# Designing an antibody Fv against an Hpt domain-containing protein

The target is an Hpt domain-containing protein from Rhodobacterales: MIDWARVTELRSEIGPSEFEAVVDLFLEEVEALLARLREKPSPDLYEEDLHFLKGCAANLGFRDLARLCLKSERLAVEGRAEEVDLQPIFENYENSRTAFLDGVAGLAAEDSTVRRA

The starting binder, with VH and VL each numbered sequentially: VH: QVQLQQSGPRLVRPSQTLSLTCAISGDSGILVVEEESWIRQSPSRGLEWLGRTDHYSSFGNDYAVSVKSRITVNPDTSRNQFTLQLNSVTPEDTALYYCARTAWYLKNGKKRRFEYWGQGTLVTVSS VL: QSALTQPASVSGSPGQSITISCTGTSSDSGGGKYINWYQQHPDKAPKVLLYEVSKRPSGVSSRFSGSKSGNTASLTISGLQAEDQADYHCSSLRFHRDWVFGGGTKLTVL

All structures and binding effects here, however plausible, are computed rather than measured.

1. The first variant changes VH leucine 106 to alanine and VL arginine 97 to tryptophan. The leucine rests against target Leu25, Phe26 and Glu29, while the arginine touches target Val77 near the like-charged Arg74. In this binder, the pair sharply reduces predicted binding, so the starting sequence remains the working design. The variant cannot be placed reliably on the target. Lost hydrophobic contact may be responsible, but so may the bulky tryptophan.

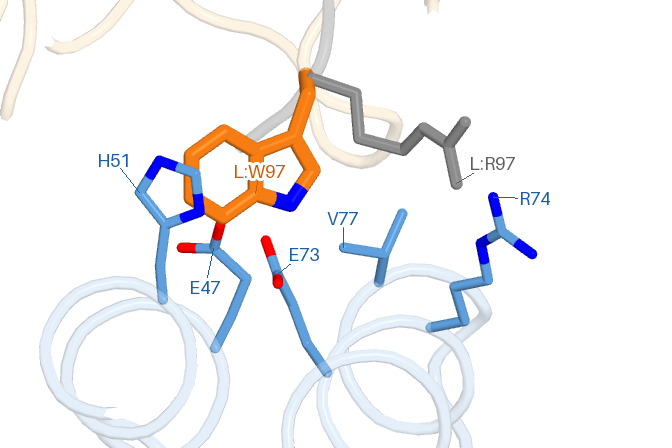
VL arginine 97 (gray) to tryptophan (orange), overlaid on the earlier pose, with target Glu73, Arg74 and Val77 among the blue residues. Throughout, dashed lines are the polar contacts of just the one model drawn; the text counts only contacts that most of the models share.

2. Next comes VL glycine 31 to arginine, at a CDR-L1 position with no consistent target contact. Against the working design, this mutation likely loses on predicted binding, and it is dropped. No dependable bound structure emerges, so contacts cannot explain the loss.

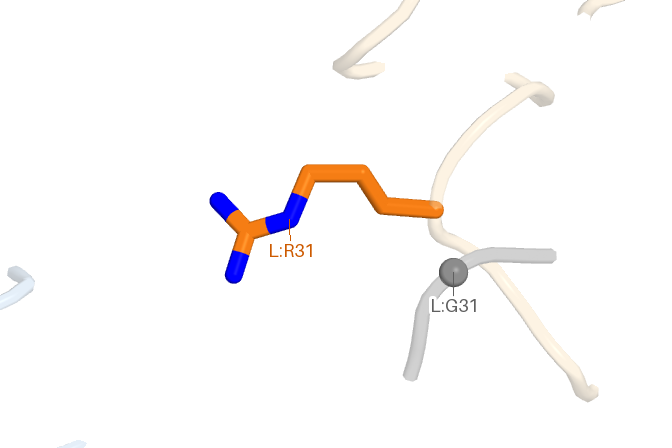
VL glycine 31 to arginine, overlaid on the earlier pose, with no target residue near enough to draw.

3. This variant combines VH valine 32 to isoleucine with VH phenylalanine 59 to valine. The valine lies against target Phe52, Gly55 and Cys56, and its backbone hydrogen-bonds to Asn59; the phenylalanine covers target Ala66, Arg67 and Leu70. With these mutations, affinity is expected to decrease, and neither is kept. The binding geometry is uncertain. Isoleucine may crowd a close fit, or valine may be too short to replace the ring.

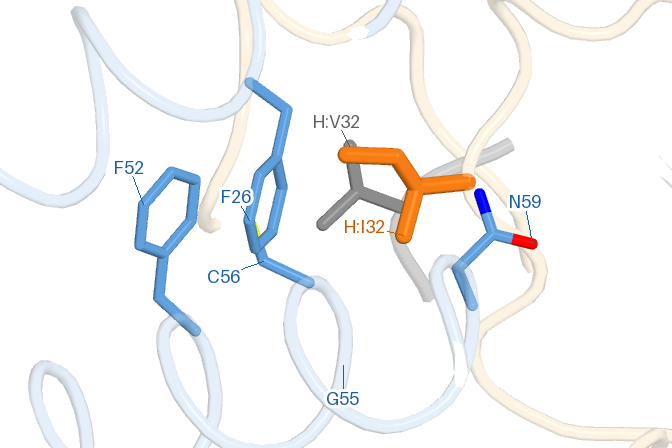
VH valine 32 to isoleucine, with target Phe26, Phe52, Gly55, Cys56 and Asn59.

4. The mutation here is VL histidine 96 to glycine, in CDR-L3, where the histidine only grazes target Val77. Set beside the working design, the variant is predicted to bind much more tightly, and it takes over that role. Glycine also grazes Val77, but the binder shifts on the target. VH Gly29 replaces VH Leu31 as a backbone hydrogen-bond partner of target Asn59, and VH Glu34 gains a hydrogen bond to target His51. VH Val32 trades target Phe52 for Phe26, from which VH Ile30 draws back. The benefit therefore seems indirect: a smaller, more flexible residue may let CDR-H1 settle better.

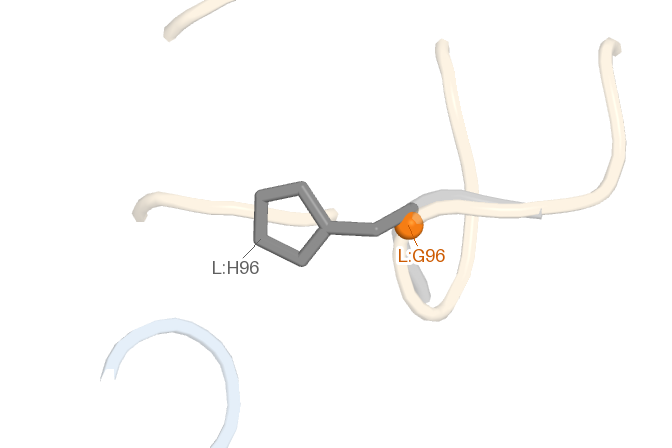
VL histidine 96 to glycine, with the earlier binder overlaid on the variant's pose and no target residue near enough to draw.

5. Now VH isoleucine 30 to tyrosine is paired with VL arginine 97 to isoleucine. The old isoleucine brushes target Val22 and Phe26, and the arginine sits near target Arg74. If the binder undergoes both mutations, its complex is predicted to form more readily, so both join the working design. VH Tyr30 lies against target Val22 and Leu25, and VL Ile97 against target Arg74. Fuller coverage of a hydrophobic patch and relief of charge repulsion are both plausible reasons, and this variant cannot separate them.

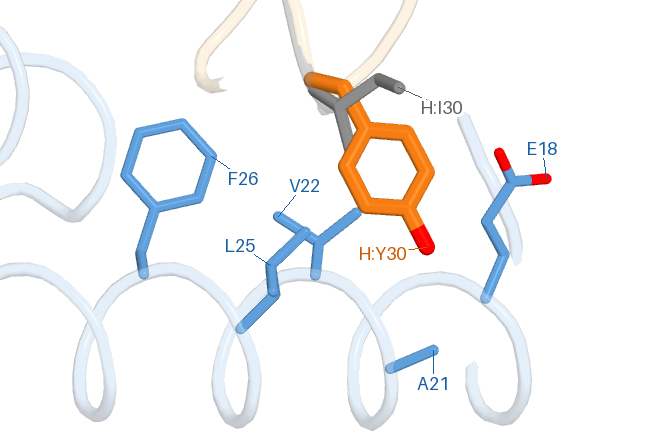
VH isoleucine 30 to tyrosine, with target Glu18, Ala21, Val22, Leu25 and Phe26.

6. Two neighbors change together, VL glycine 31 to arginine and VL glycine 32 to arginine. Neither glycine keeps any contact with the target. The computed effect on binding, judged against the working design, is an improvement, and both are carried forward. VL Arg31 leans on target Val77 and hydrogen-bonds to its backbone, VL Arg32 finds no lasting partner, and VL Ile97 leaves target Arg74. Recall that VL Arg31 alone fared worse in variant 2. Its new contact may depend on the neighboring arginine or on the mutations adopted since.

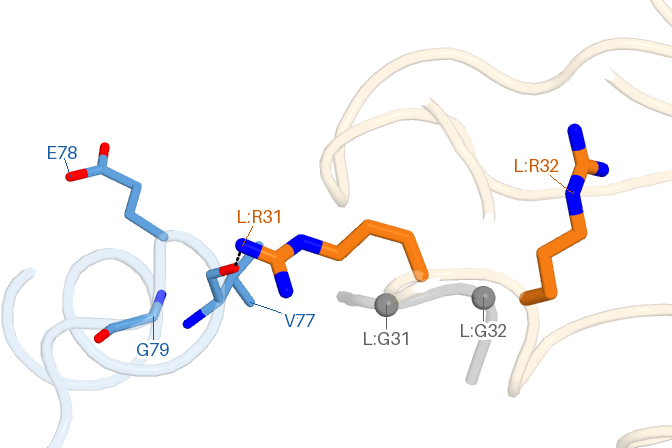
VL glycines 31 and 32 to arginine, with target Val77, Glu78 and Gly79.

7. This variant changes VH lysine 107 to glycine and VL phenylalanine 95 to arginine. The lysine, in CDR-H3, lies along target Leu25 and Glu29 and forms a salt bridge with the latter; the phenylalanine skims target Val77. In this binder, the pair reduces modelled binding and is set aside. VH Gly107 loses the lysine's contacts, while VL Arg95 still only skims Val77. VL Tyr34 and Ile97 gain contact with target Glu47 and Arg74, respectively, but this may be too little to offset the missing salt bridge.

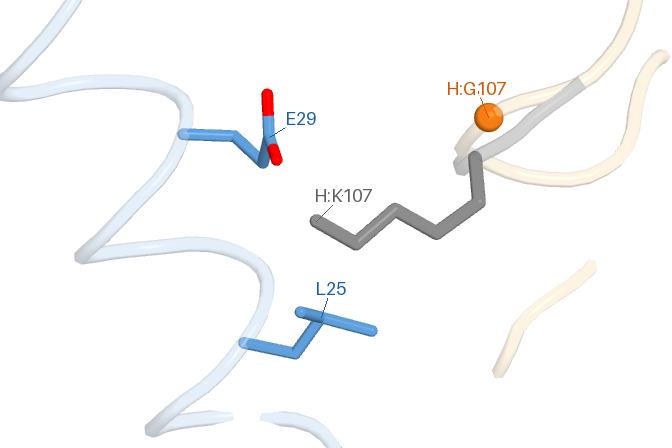
VH lysine 107 to glycine, with target Leu25 and Glu29.

8. VH lysine 107 to glycine returns, now with VH serine 58 to glycine. The lysine engages target Leu25 and Glu29, and the serine, in CDR-H2, makes a backbone hydrogen bond to target Arg67. Against the working design, the variant likely loses heavily on predicted binding, and it is discarded. VH Gly107 makes a backbone hydrogen bond to target Glu29, but VH Gly58 disengages. Also lost are the bond from VH Gly29 to target Asn59 and the contacts of VH Phe59 with target Leu70 and VH Leu106 with target Glu29. Glycines in two contact loops may loosen the whole interface.

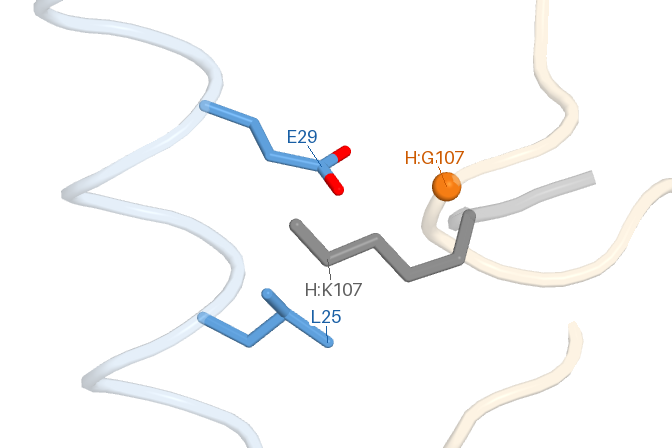
VH lysine 107 to glycine in this variant, beside target Leu25 and Glu29.

9. Both mutations here fall in CDR-H3: VH leucine 106 to aspartate and VH arginine 112 to asparagine. The leucine nestles among target Leu25, Phe26, Glu29 and Phe52. The arginine touches and hydrogen-bonds to target His51 and forms a salt bridge with Glu73, despite the nearby positive Lys54. With these changes, predicted affinity falls steeply, and the working design stands. No reliable complex is obtained. Aspartate would put a negative charge in a largely hydrophobic site beside a glutamate, and asparagine cannot keep the salt bridge; either could be costly.

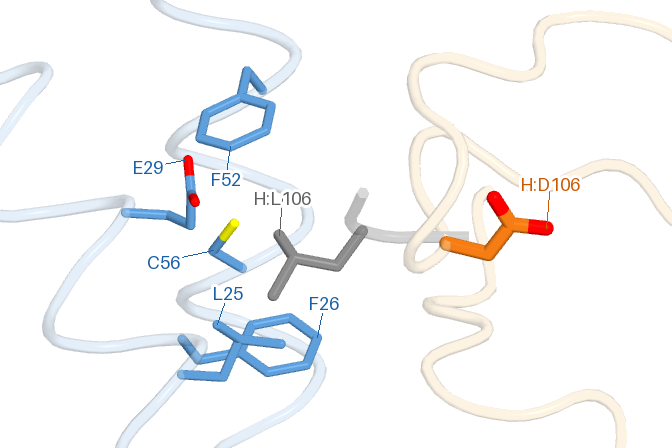
VH leucine 106 to aspartate, overlaid on the earlier pose, with target Leu25, Phe26, Glu29 and Phe52.

10. Next are VH leucine 31 to asparagine and VH phenylalanine 59 to leucine. The old leucine just reaches target Asn59, whereas the phenylalanine spans target Lys54, Ala58, Ala66, Arg67 and Leu70. Compared with the working design, the variant is predicted to bind far more weakly and is not kept. VH Asn31 remains marginal, and VH Leu59 misses target Ala58 and Leu70. The bond from VH Gly29 to target Asn59 and the VH Lys107 salt bridge also disappear. Together with variant 3, this suggests that the site suits a broad ring, though neither variant isolates it.

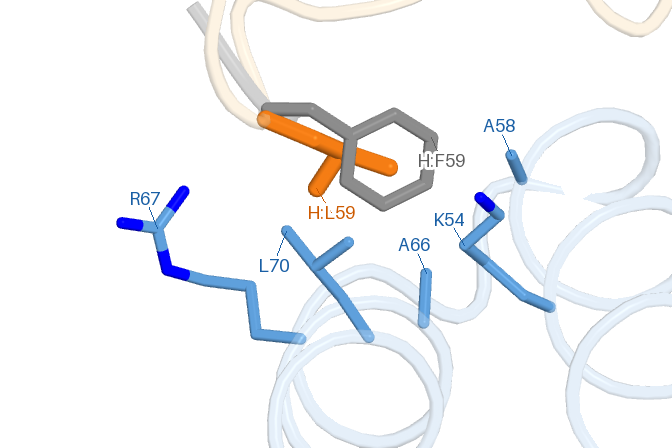
VH phenylalanine 59 to leucine, with target Lys54, Ala58, Ala66, Arg67 and Leu70.

11. This variant carries VH aspartate 54 to tyrosine and VH lysine 110 to arginine. Neither original residue holds a stable target contact in the working design. If the binder takes both, its complex is expected to form far less readily, so both are left behind. The variant's placement is unresolved, and the contacts offer no explanation.

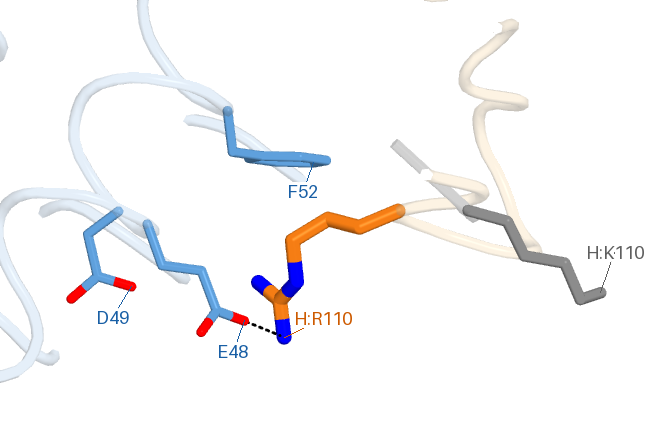
VH lysine 110 to arginine, with target Glu48, Asp49 and Phe52.

12. Here VH lysine 107 to serine accompanies VL tyrosine 34 to proline. The lysine touches target Leu25 and pairs with Glu29, and the tyrosine lightly contacts target Glu47. The predicted effect on binding, judged against the working design, is a large reduction, and neither is adopted. Both new residues lack steady contacts. VH Arg112 loses its bonds to target His51 and Glu73, VH Lys110 replaces VH Lys111 on target Phe52, and VH Tyr30 picks up target Glu18. Serine cannot supply the lysine's charge, and proline may distort CDR-L1 and disturb CDR-H3 in turn.

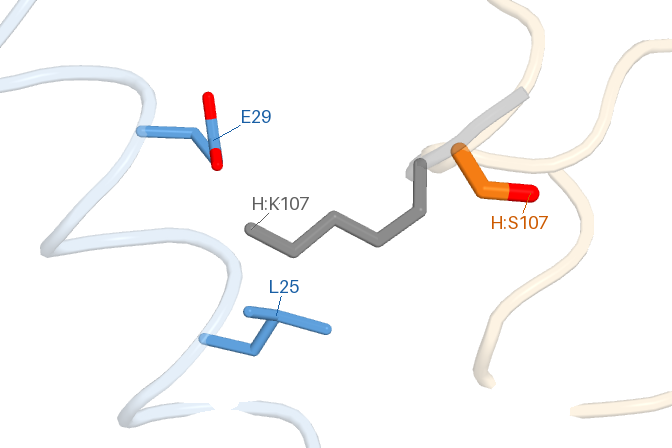
VH lysine 107 to serine, with target Leu25 and Glu29.

13. A single mutation, VH glycine 29 to leucine, alters a CDR-H1 residue whose backbone hydrogen-bonds to target Asn59. In this binder, it greatly reduces computed binding and is dropped. The leucine reaches target Ile14 and Val22, but the hydrogen bond goes, as does the packing of VH Val32 on target Asn59 and of VH Lys111 on target Phe52. VH Lys110 gains target Glu48 and His51, and VL Tyr34 gains target Glu47. Glycine probably permits a close backbone approach that is worth more than these additions.

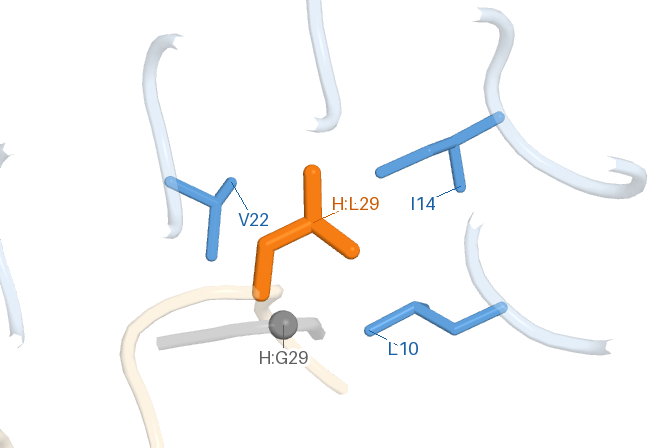
VH glycine 29 to leucine, with target Leu10, Ile14 and Val22.

14. This variant changes VH glutamate 34 to alanine and VL tyrosine 34 to phenylalanine. The glutamate touches and hydrogen-bonds to target His51, while the tyrosine grazes target Glu47. With both mutations, affinity is predicted to drop sharply, and the working design is unchanged. There is no trustworthy bound structure to inspect. Losing the bond to His51 is a plausible cause, although the tyrosine's hydroxyl may matter too.

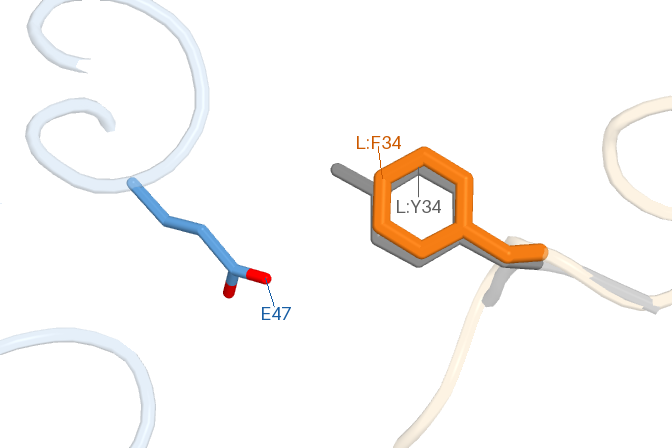
VL tyrosine 34 to phenylalanine, overlaid on the earlier pose, with target Glu47.

The best design overall is variant 6, which has a confidently modelled interface and is predicted to bind far better than the start. It carries VH isoleucine 30 to tyrosine, VL glycines 31 and 32 to arginine, VL histidine 96 to glycine and VL arginine 97 to isoleucine.

Its sequence is: VH: QVQLQQSGPRLVRPSQTLSLTCAISGDSGYLVVEEESWIRQSPSRGLEWLGRTDHYSSFGNDYAVSVKSRITVNPDTSRNQFTLQLNSVTPEDTALYYCARTAWYLKNGKKRRFEYWGQGTLVTVSS VL: QSALTQPASVSGSPGQSITISCTGTSSDSGRRKYINWYQQHPDKAPKVLLYEVSKRPSGVSSRFSGSKSGNTASLTISGLQAEDQADYHCSSLRFGIDWVFGGGTKLTVL

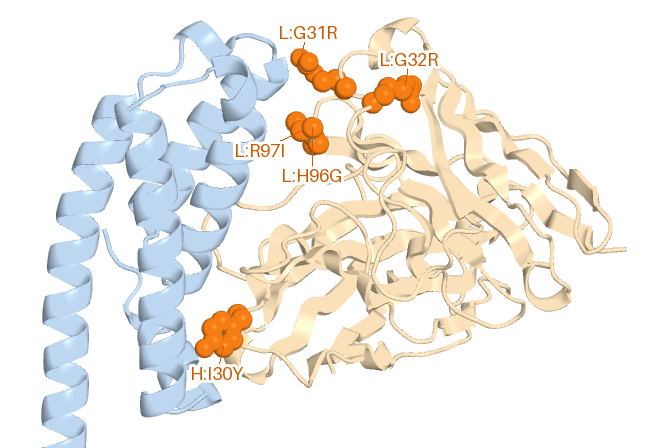
The whole final complex, with the target pale blue, the binder pale orange and side chains that differ from the start as orange spheres.

Against this target, the predictions favor an interface carried mainly by VH. Aromatic or aliphatic side chains at VH Tyr30, Val32, Trp104 and Leu106 cover target Val22, Leu25, Phe26 and Phe52, and the ring of VH Phe59 spans target Ala58 and Leu70. Polar anchors surround them: the VH Gly29 backbone to target Asn59, VH Glu34 to target His51, and positive VH Lys107, VH Arg112 and VL Lys33 to target Glu29, Glu73 and Glu48, respectively.

In VL, the predictions favor glycine at 96, the only gain traced to a single mutation. With less certainty, they favor isoleucine at 97 and paired arginines at 31 and 32. They disfavor bulk at VH 29 and, judging from paired mutations, smaller residues at VH 59, a small or acidic residue at VH 106, and removal of the polar side chains at VH 34, 107 and 112.